Biochemist: An arginine on one of the target's helices holds a stretch of binder backbone through hydrogen bonds. The target is a transglycosylase from Eubacteriales, possibly just one domain of it: MEKKFNEEVYRNGSEVVCDACGSVIKHINVKARIIARQAEGFNVTEQYFACQECGKKYTVMIVDHEMQFLIQKRQQVERQIKLHRQIRSRAQTIQRLVTKIEKIKKQQEERMIMLKEQYKEEIES

The starting design is a 94-residue minibinder: GEEIEIEISISSEMSDEEIFESLMKLFLIPKESFEEVKKEFEEIKKNFGEDKSDKEKLEMIIRFMSDKSNVSPKWLRQNNPNILKILLRIFSSQ

In silico complex, binder last:
């Protein structure tokens, strides 16, 4: 059932192969585009690349307003963890922040799945 | 917006270091963290000798990238098979 991901492609080490047409992809140009707009002028943005031979598109990331907020909040907490480690704060203080990061990561994952489903048609167009 | 035309090139003609830096940009890793992330990646690479299976290496890479970026392990596995293949190649290179 599962595709064998870990076989000859990675063992030969140097090339990405398109899984639609079998071509070697020597250049991967990752682009961003607006696929929708939200309230107050916020954009929903897709980052993607495509096979230059057959055109198959690969979506890398989808970012809306809430995802941007989660990204920024996570970065703030990561900076706090770095500071607290530098000043050797108590392990309990650092653990609370680590738990907060884990919660934010889960929210990011849930949001990404929802955005992919919500904008499926825009992504495939 | 200015965000709609962000191009991040990844090609086989680039060095592995250049490719990894492009991937860090793609996954929204702060530029200030690039040197730290590169050091940690090299440490992981050195510490995984030939006694790890390729699946174990891939899981470590996915966890590493998701811990440093805004892409979850599930999303990374499902949406970016070509990016994962590049990461595995870079991680496995001498």
């Amino acid at each position: 059932m599962e595709k064998k991901f870990n076989e000859e492609v990675y063992r030969n080490g140097s090339e990405v192969v398109c899984d639609a047409c079998g071509s070697v992809i020597k250049h991967i140009n990752v682009k961003a585009r607006i696929i929708a707009r939200q309230a107050e002028g916020f954009n929903v943005t897709e980052q993607y690349f495509a096979c230059q031979e057959c055109g198959k598109k690969y979506t890398v990331m989808i970012v809306d307003h809430e995802m941007q907020f989660l990204i920024q909040k996570r970065q703030q907490v990561e900076r706090q963890i770095k500071l607290h480690r530098q000043i050797r704060s108590r392990a309990q203080t650092i653990q609370r922040l680590v738990t907060k990061i884990e919660k934010i990561k889960k929210q990011q994952e849930e949001r990404m799945i929802m955005l992919k489903e919500q904008y499926k048609e825009e992504i495939e167009s | 917006g200015e965000e709609i035309e962000i191009e991040i090139s990844i090609s086989s003609e680039m060095s592995d270091e250049e490719i990894f830096e492009s991937l860090m940009k793609l996954f929204l890793i702060p530029k200030e963290s690039f040197e730290e992330v590169k050091k940690e990646f090299e440490e992981i690479k050195k510490n995984f000798g030939e006694d790890k299976s390729d699946k174990e290496k891939l899981e470590m890479i996915i966890r590493f990238m998701s811990d440093k970026s805004n892409v979850s392990p599930k999303w990374l596995r499902q949406n970016n098979p070509n990016i994962l293949k590049i990461l595995l190649r870079i991680f496995s290179s001498q």

What surrounds that arginine?

Structural biologist: It is the target's R74. Nearby, the binder's W75 lies against target residues T59 to I62, M112 and K116, while the binder's last helix covers V9, Y10 and V16. All structures and binding effects here are computed and would need testing at the bench. Each design is compared with the reference, the best so far, which begins as the starting sequence.

Biochemist: What does N80W do in the binder?

Structural biologist: N80 sits in a loop, only grazing the target's T59 and V60. The design ranks far lower. No reliable binding arrangement emerges, perhaps because tryptophan is too large for this short link between helices.

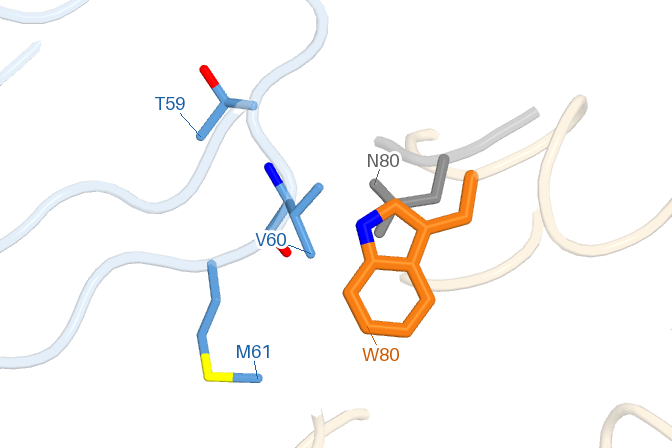
N80W near target T59, V60 and M61, with the old side chain gray, the new one orange and target residues blue. In every panel, a dashed line is a polar contact in that particular model; the text goes by what most predictions agree on, which may be fewer bonds.

Biochemist: And I10F, in the binder's first strand?

Structural biologist: I10 rests against the target's I28. With phenylalanine the design ranks lower, and its placement becomes uncertain. Both residues are hydrophobic, so the ring's size or shape may be the difficulty.

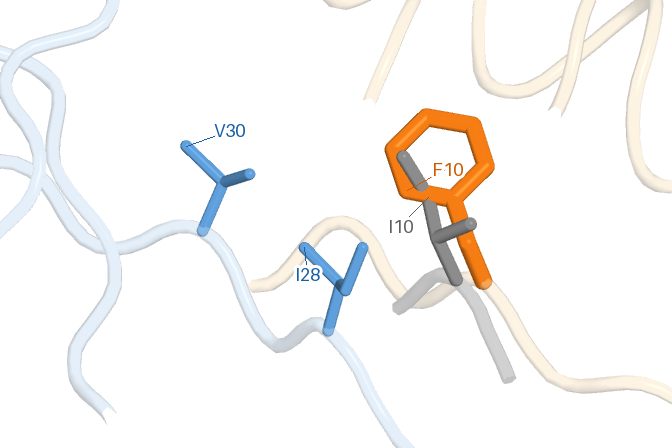
I10F beside target I28 and V30.

Biochemist: What about R89K?

Structural biologist: R89, in the binder's last helix, lies on the target's G13 and S14. This ranks much lower, with no dependable complex predicted. The charge is preserved, so arginine's reach or flat guanidinium group may matter against that loop.

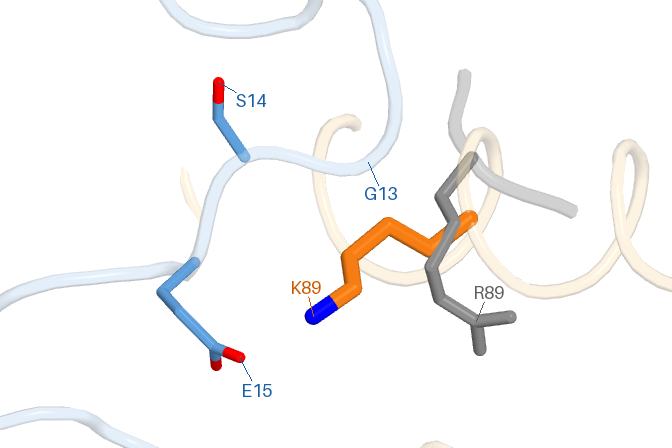
R89K with target G13, S14 and E15.

Biochemist: How does S66G fare?

Structural biologist: S66, in the binder's third helix, hydrogen-bonds through its backbone to the target's R74. The design ranks far higher and becomes the reference. G66 itself only brushes R74 and K105. Elsewhere, binder E2 gains a backbone pairing with target I34 and a salt bridge to R37, and binder E32 gains one to target R79. Glycine may let the whole binder settle differently, though the local contacts don't explain the gain.

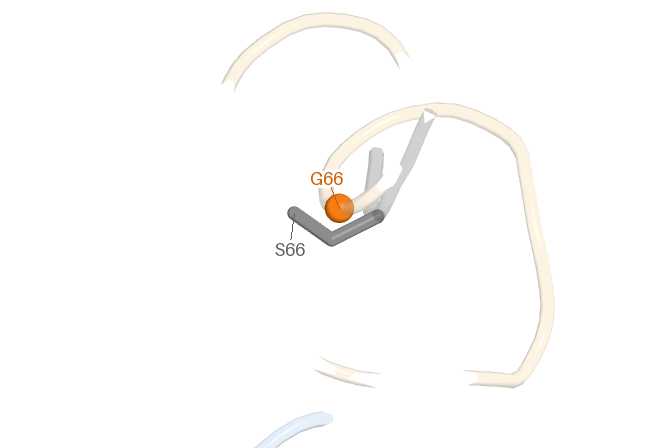
S66G, with no target residue close enough to be drawn.

Biochemist: With glycine in place, what happens with R77M?

Structural biologist: R77, in the binder's fourth helix, has no consistent target contact. The ranking falls sharply. Methionine reaches the target's F5, and binder E36 gains a salt bridge to target K82. However, binder F27, V71 and S72 lose their contacts with target V60, M112 and E109, respectively. The new contacts may come at the cost of shifting the central interface.

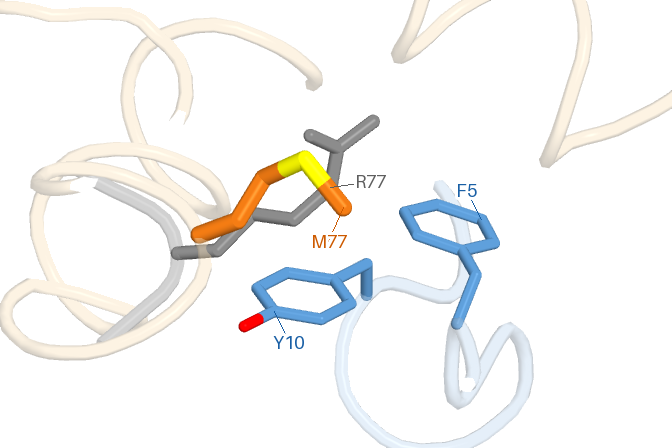
R77M near target F5 and Y10.

Biochemist: And L28M?

Structural biologist: L28 is a binder loop residue nestled against the target's M61. Methionine here ranks far below the reference. It keeps M61 and adds target I71, but binder F27 leaves target V60, and binder N82 leaves F49 and Y58. Branched leucine probably seats this region better than a longer, flexible chain.

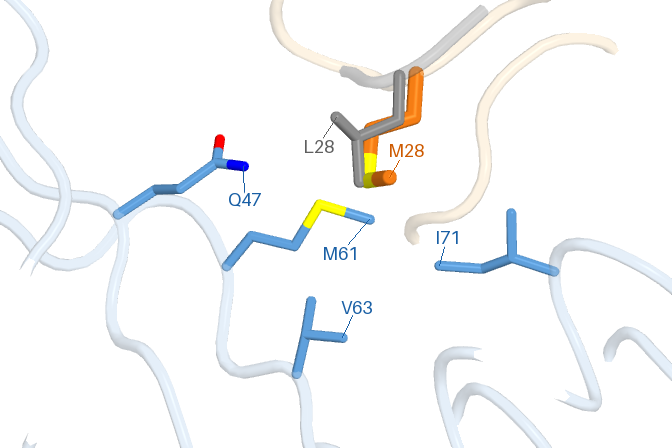
L28M among target Q47, M61, V63 and I71.

Biochemist: Back on the strand, what does S9L give?

Structural biologist: The binder's S9 makes a hydrogen bond to the target's N29. The design ranks much lower and has no trustworthy docked structure. Leucine removes the hydroxyl and adds bulk, either of which could disturb this strand pairing.

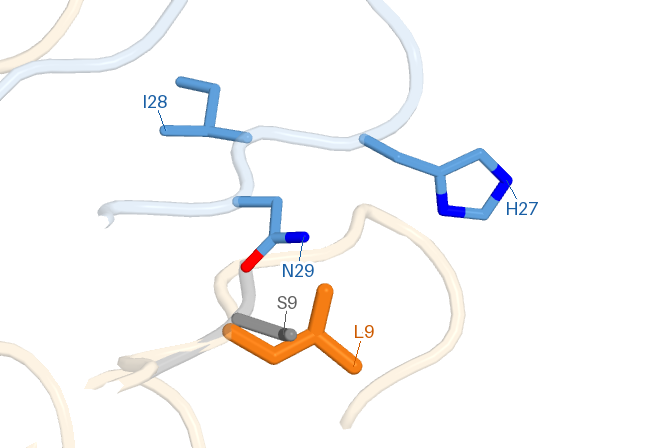
S9L alongside target H27, I28 and N29.

Biochemist: What about E2M, near the binder's N-terminus?

Structural biologist: E2 pairs its backbone with the target's I34, leans on that residue and forms a salt bridge with R37. The mutation ranks lower. The backbone bond survives, but the salt bridge and I34 packing go, as do binder F27's contact with V60 and binder N82's with F49 and Y58. Losing the negative charge plausibly loosens this end.

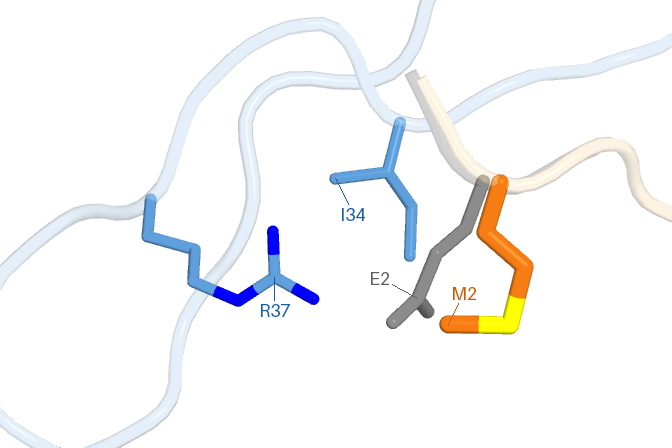
E2M with target I34 and R37.

Biochemist: How about P30Y?

Structural biologist: P30, in the loop before the binder's second helix, sits against the target's Q75. Tyrosine sends the design far lower in rank, and the complex can't be placed with confidence. Proline may hold the loop in shape, or the aromatic ring may simply lack room.

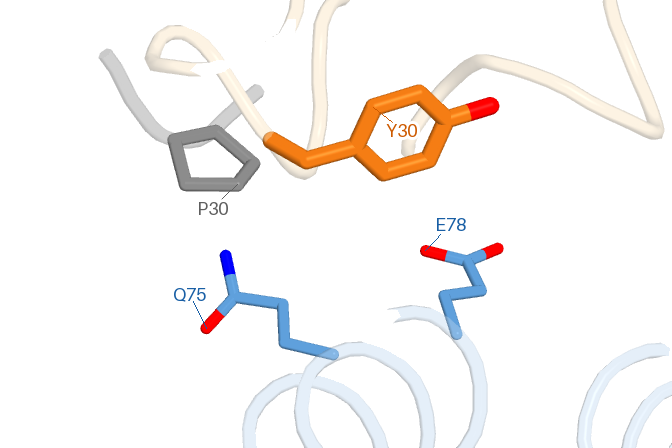
P30Y near target Q75 and E78.

Biochemist: And I10Q?

Structural biologist: In the current reference, binder I10 pairs backbone to backbone with the target's I28. Glutamine ranks far lower, again without a reliable arrangement. Since phenylalanine also lost ground, hydrophobicity alone seems insufficient. Isoleucine's compact, beta-branched shape probably suits the strand.

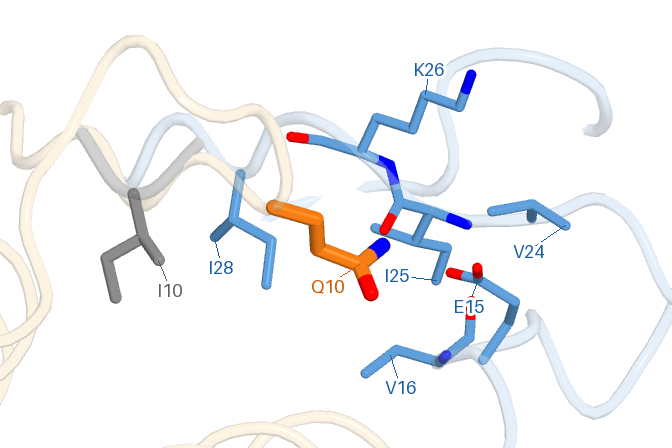
I10Q laid onto the earlier design's pose, with target residues including V16, I25, K26 and I28.

Biochemist: What does N82H do in the binder's last helix?

Structural biologist: N82 hydrogen-bonds to the backbone of the target's V17 and touches F49 and Y58. This design ranks higher and is the new reference. Histidine retains those contacts and adds V16, while binder K85 now meets target E15. Its ring likely offers more packing surface to this hydrophobic patch while still supplying a hydrogen bond.

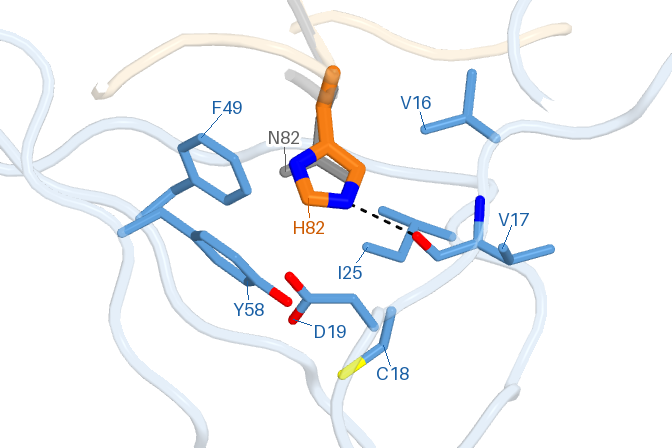
N82H among target residues including V16, V17, F49 and Y58.

Biochemist: On the S66G+N82H background, what about E2D?

Structural biologist: Binder E2 has its backbone bond to target I34 and its salt bridge to R37. The ranking is essentially unchanged, so the reference stays. Aspartate preserves both and also rests on I34. Together with the methionine result, that suggests charge matters more than length here.

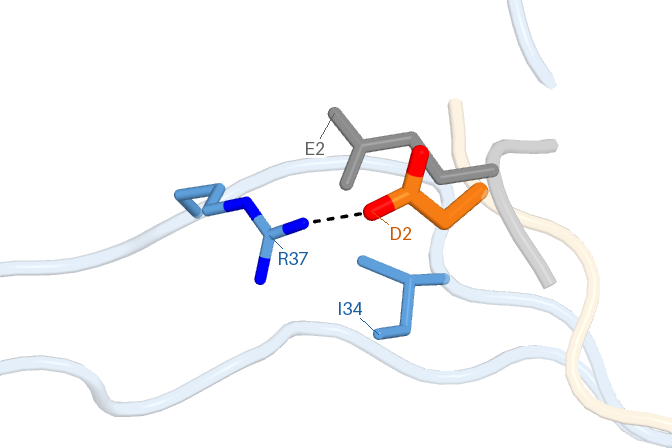
E2D with target I34 and R37.

Biochemist: And E3D next door?

Structural biologist: Binder E3 only skims the target's A32 and R33. The design ranks about level, and we keep glutamate. Aspartate makes the same faint contacts, so this position probably contributes little directly.

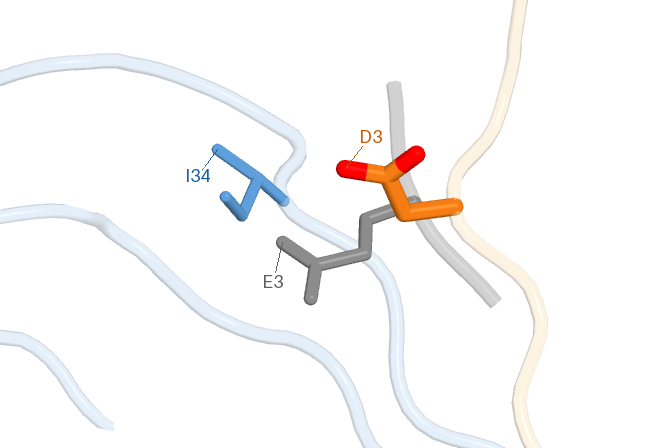
E3D near target I34.

Biochemist: What happens with L26I?

Structural biologist: L26, in the binder's first helix, lies against the target's V30 and V60. Isoleucine ranks higher, and this design takes over as the reference. It keeps V30, gives up V60 and gains a hydrogen bond from its backbone to target Q47. Moving the branch point may let the backbone approach Q47 more favorably.

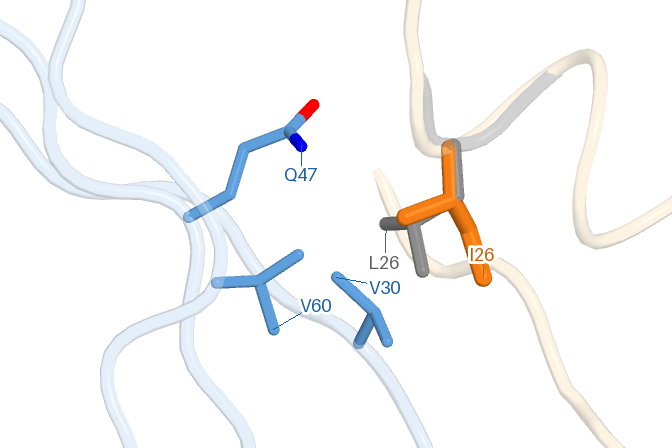
L26I with target V30, Q47 and V60.

Biochemist: And the reverse swap at another position, I6L?

Structural biologist: I6, in the binder's first strand, is in only light contact with the target's V30, K31 and A32. The design ranks much the same and isn't carried forward. Leucine settles on A32, and binder I4 picks up target R33, but that extra packing brings no evident predicted benefit.

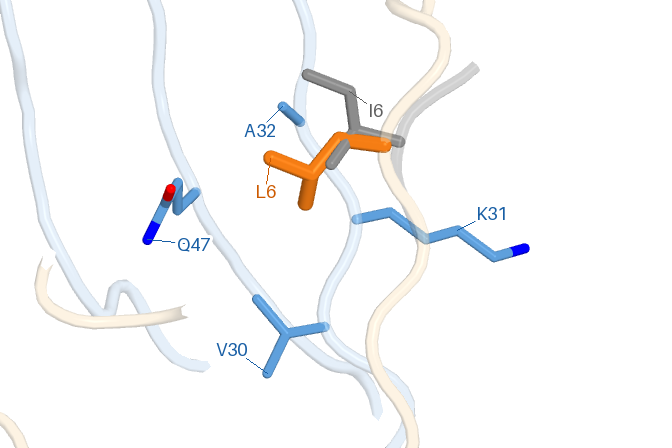
I6L beside target V30, K31, A32 and Q47.

Biochemist: What about I4E?

Structural biologist: Binder I4 pairs its backbone with the target's A32 and touches A32, I34 and T45. The ranking hardly moves, so isoleucine stays. Glutamate loses T45 but keeps the rest, suggesting that the backbone bond matters more than a hydrophobic side chain.

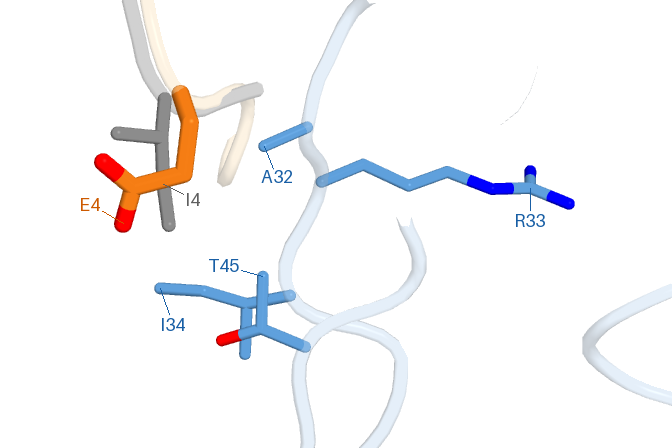
I4E with target A32, R33, I34 and T45.

Biochemist: Which design is best overall?

Structural biologist: L26I+S66G+N82H ranks far higher than the start, and its interface is predicted with confidence. Its sequence is: GEEIEIEISISSEMSDEEIFESLMKIFLIPKESFEEVKKEFEEIKKNFGEDKSDKEKLEMIIRFMGDKSNVSPKWLRQNNPHILKILLRIFSSQ

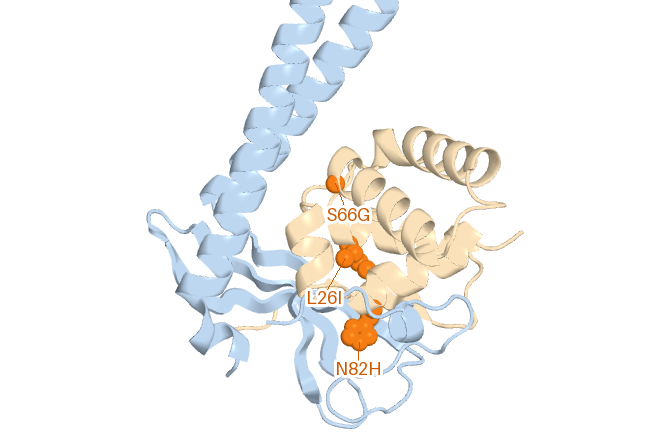
The whole final complex, with the target pale blue, the binder pale orange and side chains that differ from the start as orange spheres.

Biochemist: So what does this target want from a binder?

Structural biologist: The predictions favor an extended segment whose backbone pairs with target I28, V30, A32 and I34. Along it, they prefer an acid at binder position 2 facing R37, a small polar serine at 9 facing N29, and isoleucine at 10. Positions 3, 4 and 6 tolerate the substitutions tried.

In the middle, they favor hydrophobic binder residues I26, F27 and L28 over target V30, V60 and M61, with proline at 30 and glycine at 66. The backbone of binder residues 66, 67 and 69 engages target R74. Binder W75 covers the patch around target I62 and M112, and binder E32, E36 and D67 meet target R79, K82 and K105, although those residues were never mutated. At binder position 82, histidine suits the target's F49 and Y58 while bonding to the V17 backbone.

The predictions argue against large aromatics at binder positions 10, 30 and 80, leucine at 9, glutamine at 10, lysine in place of R89, and methionine at 2, 28 or 77. A new hydrophobic contact is a poor trade when established ones elsewhere come apart.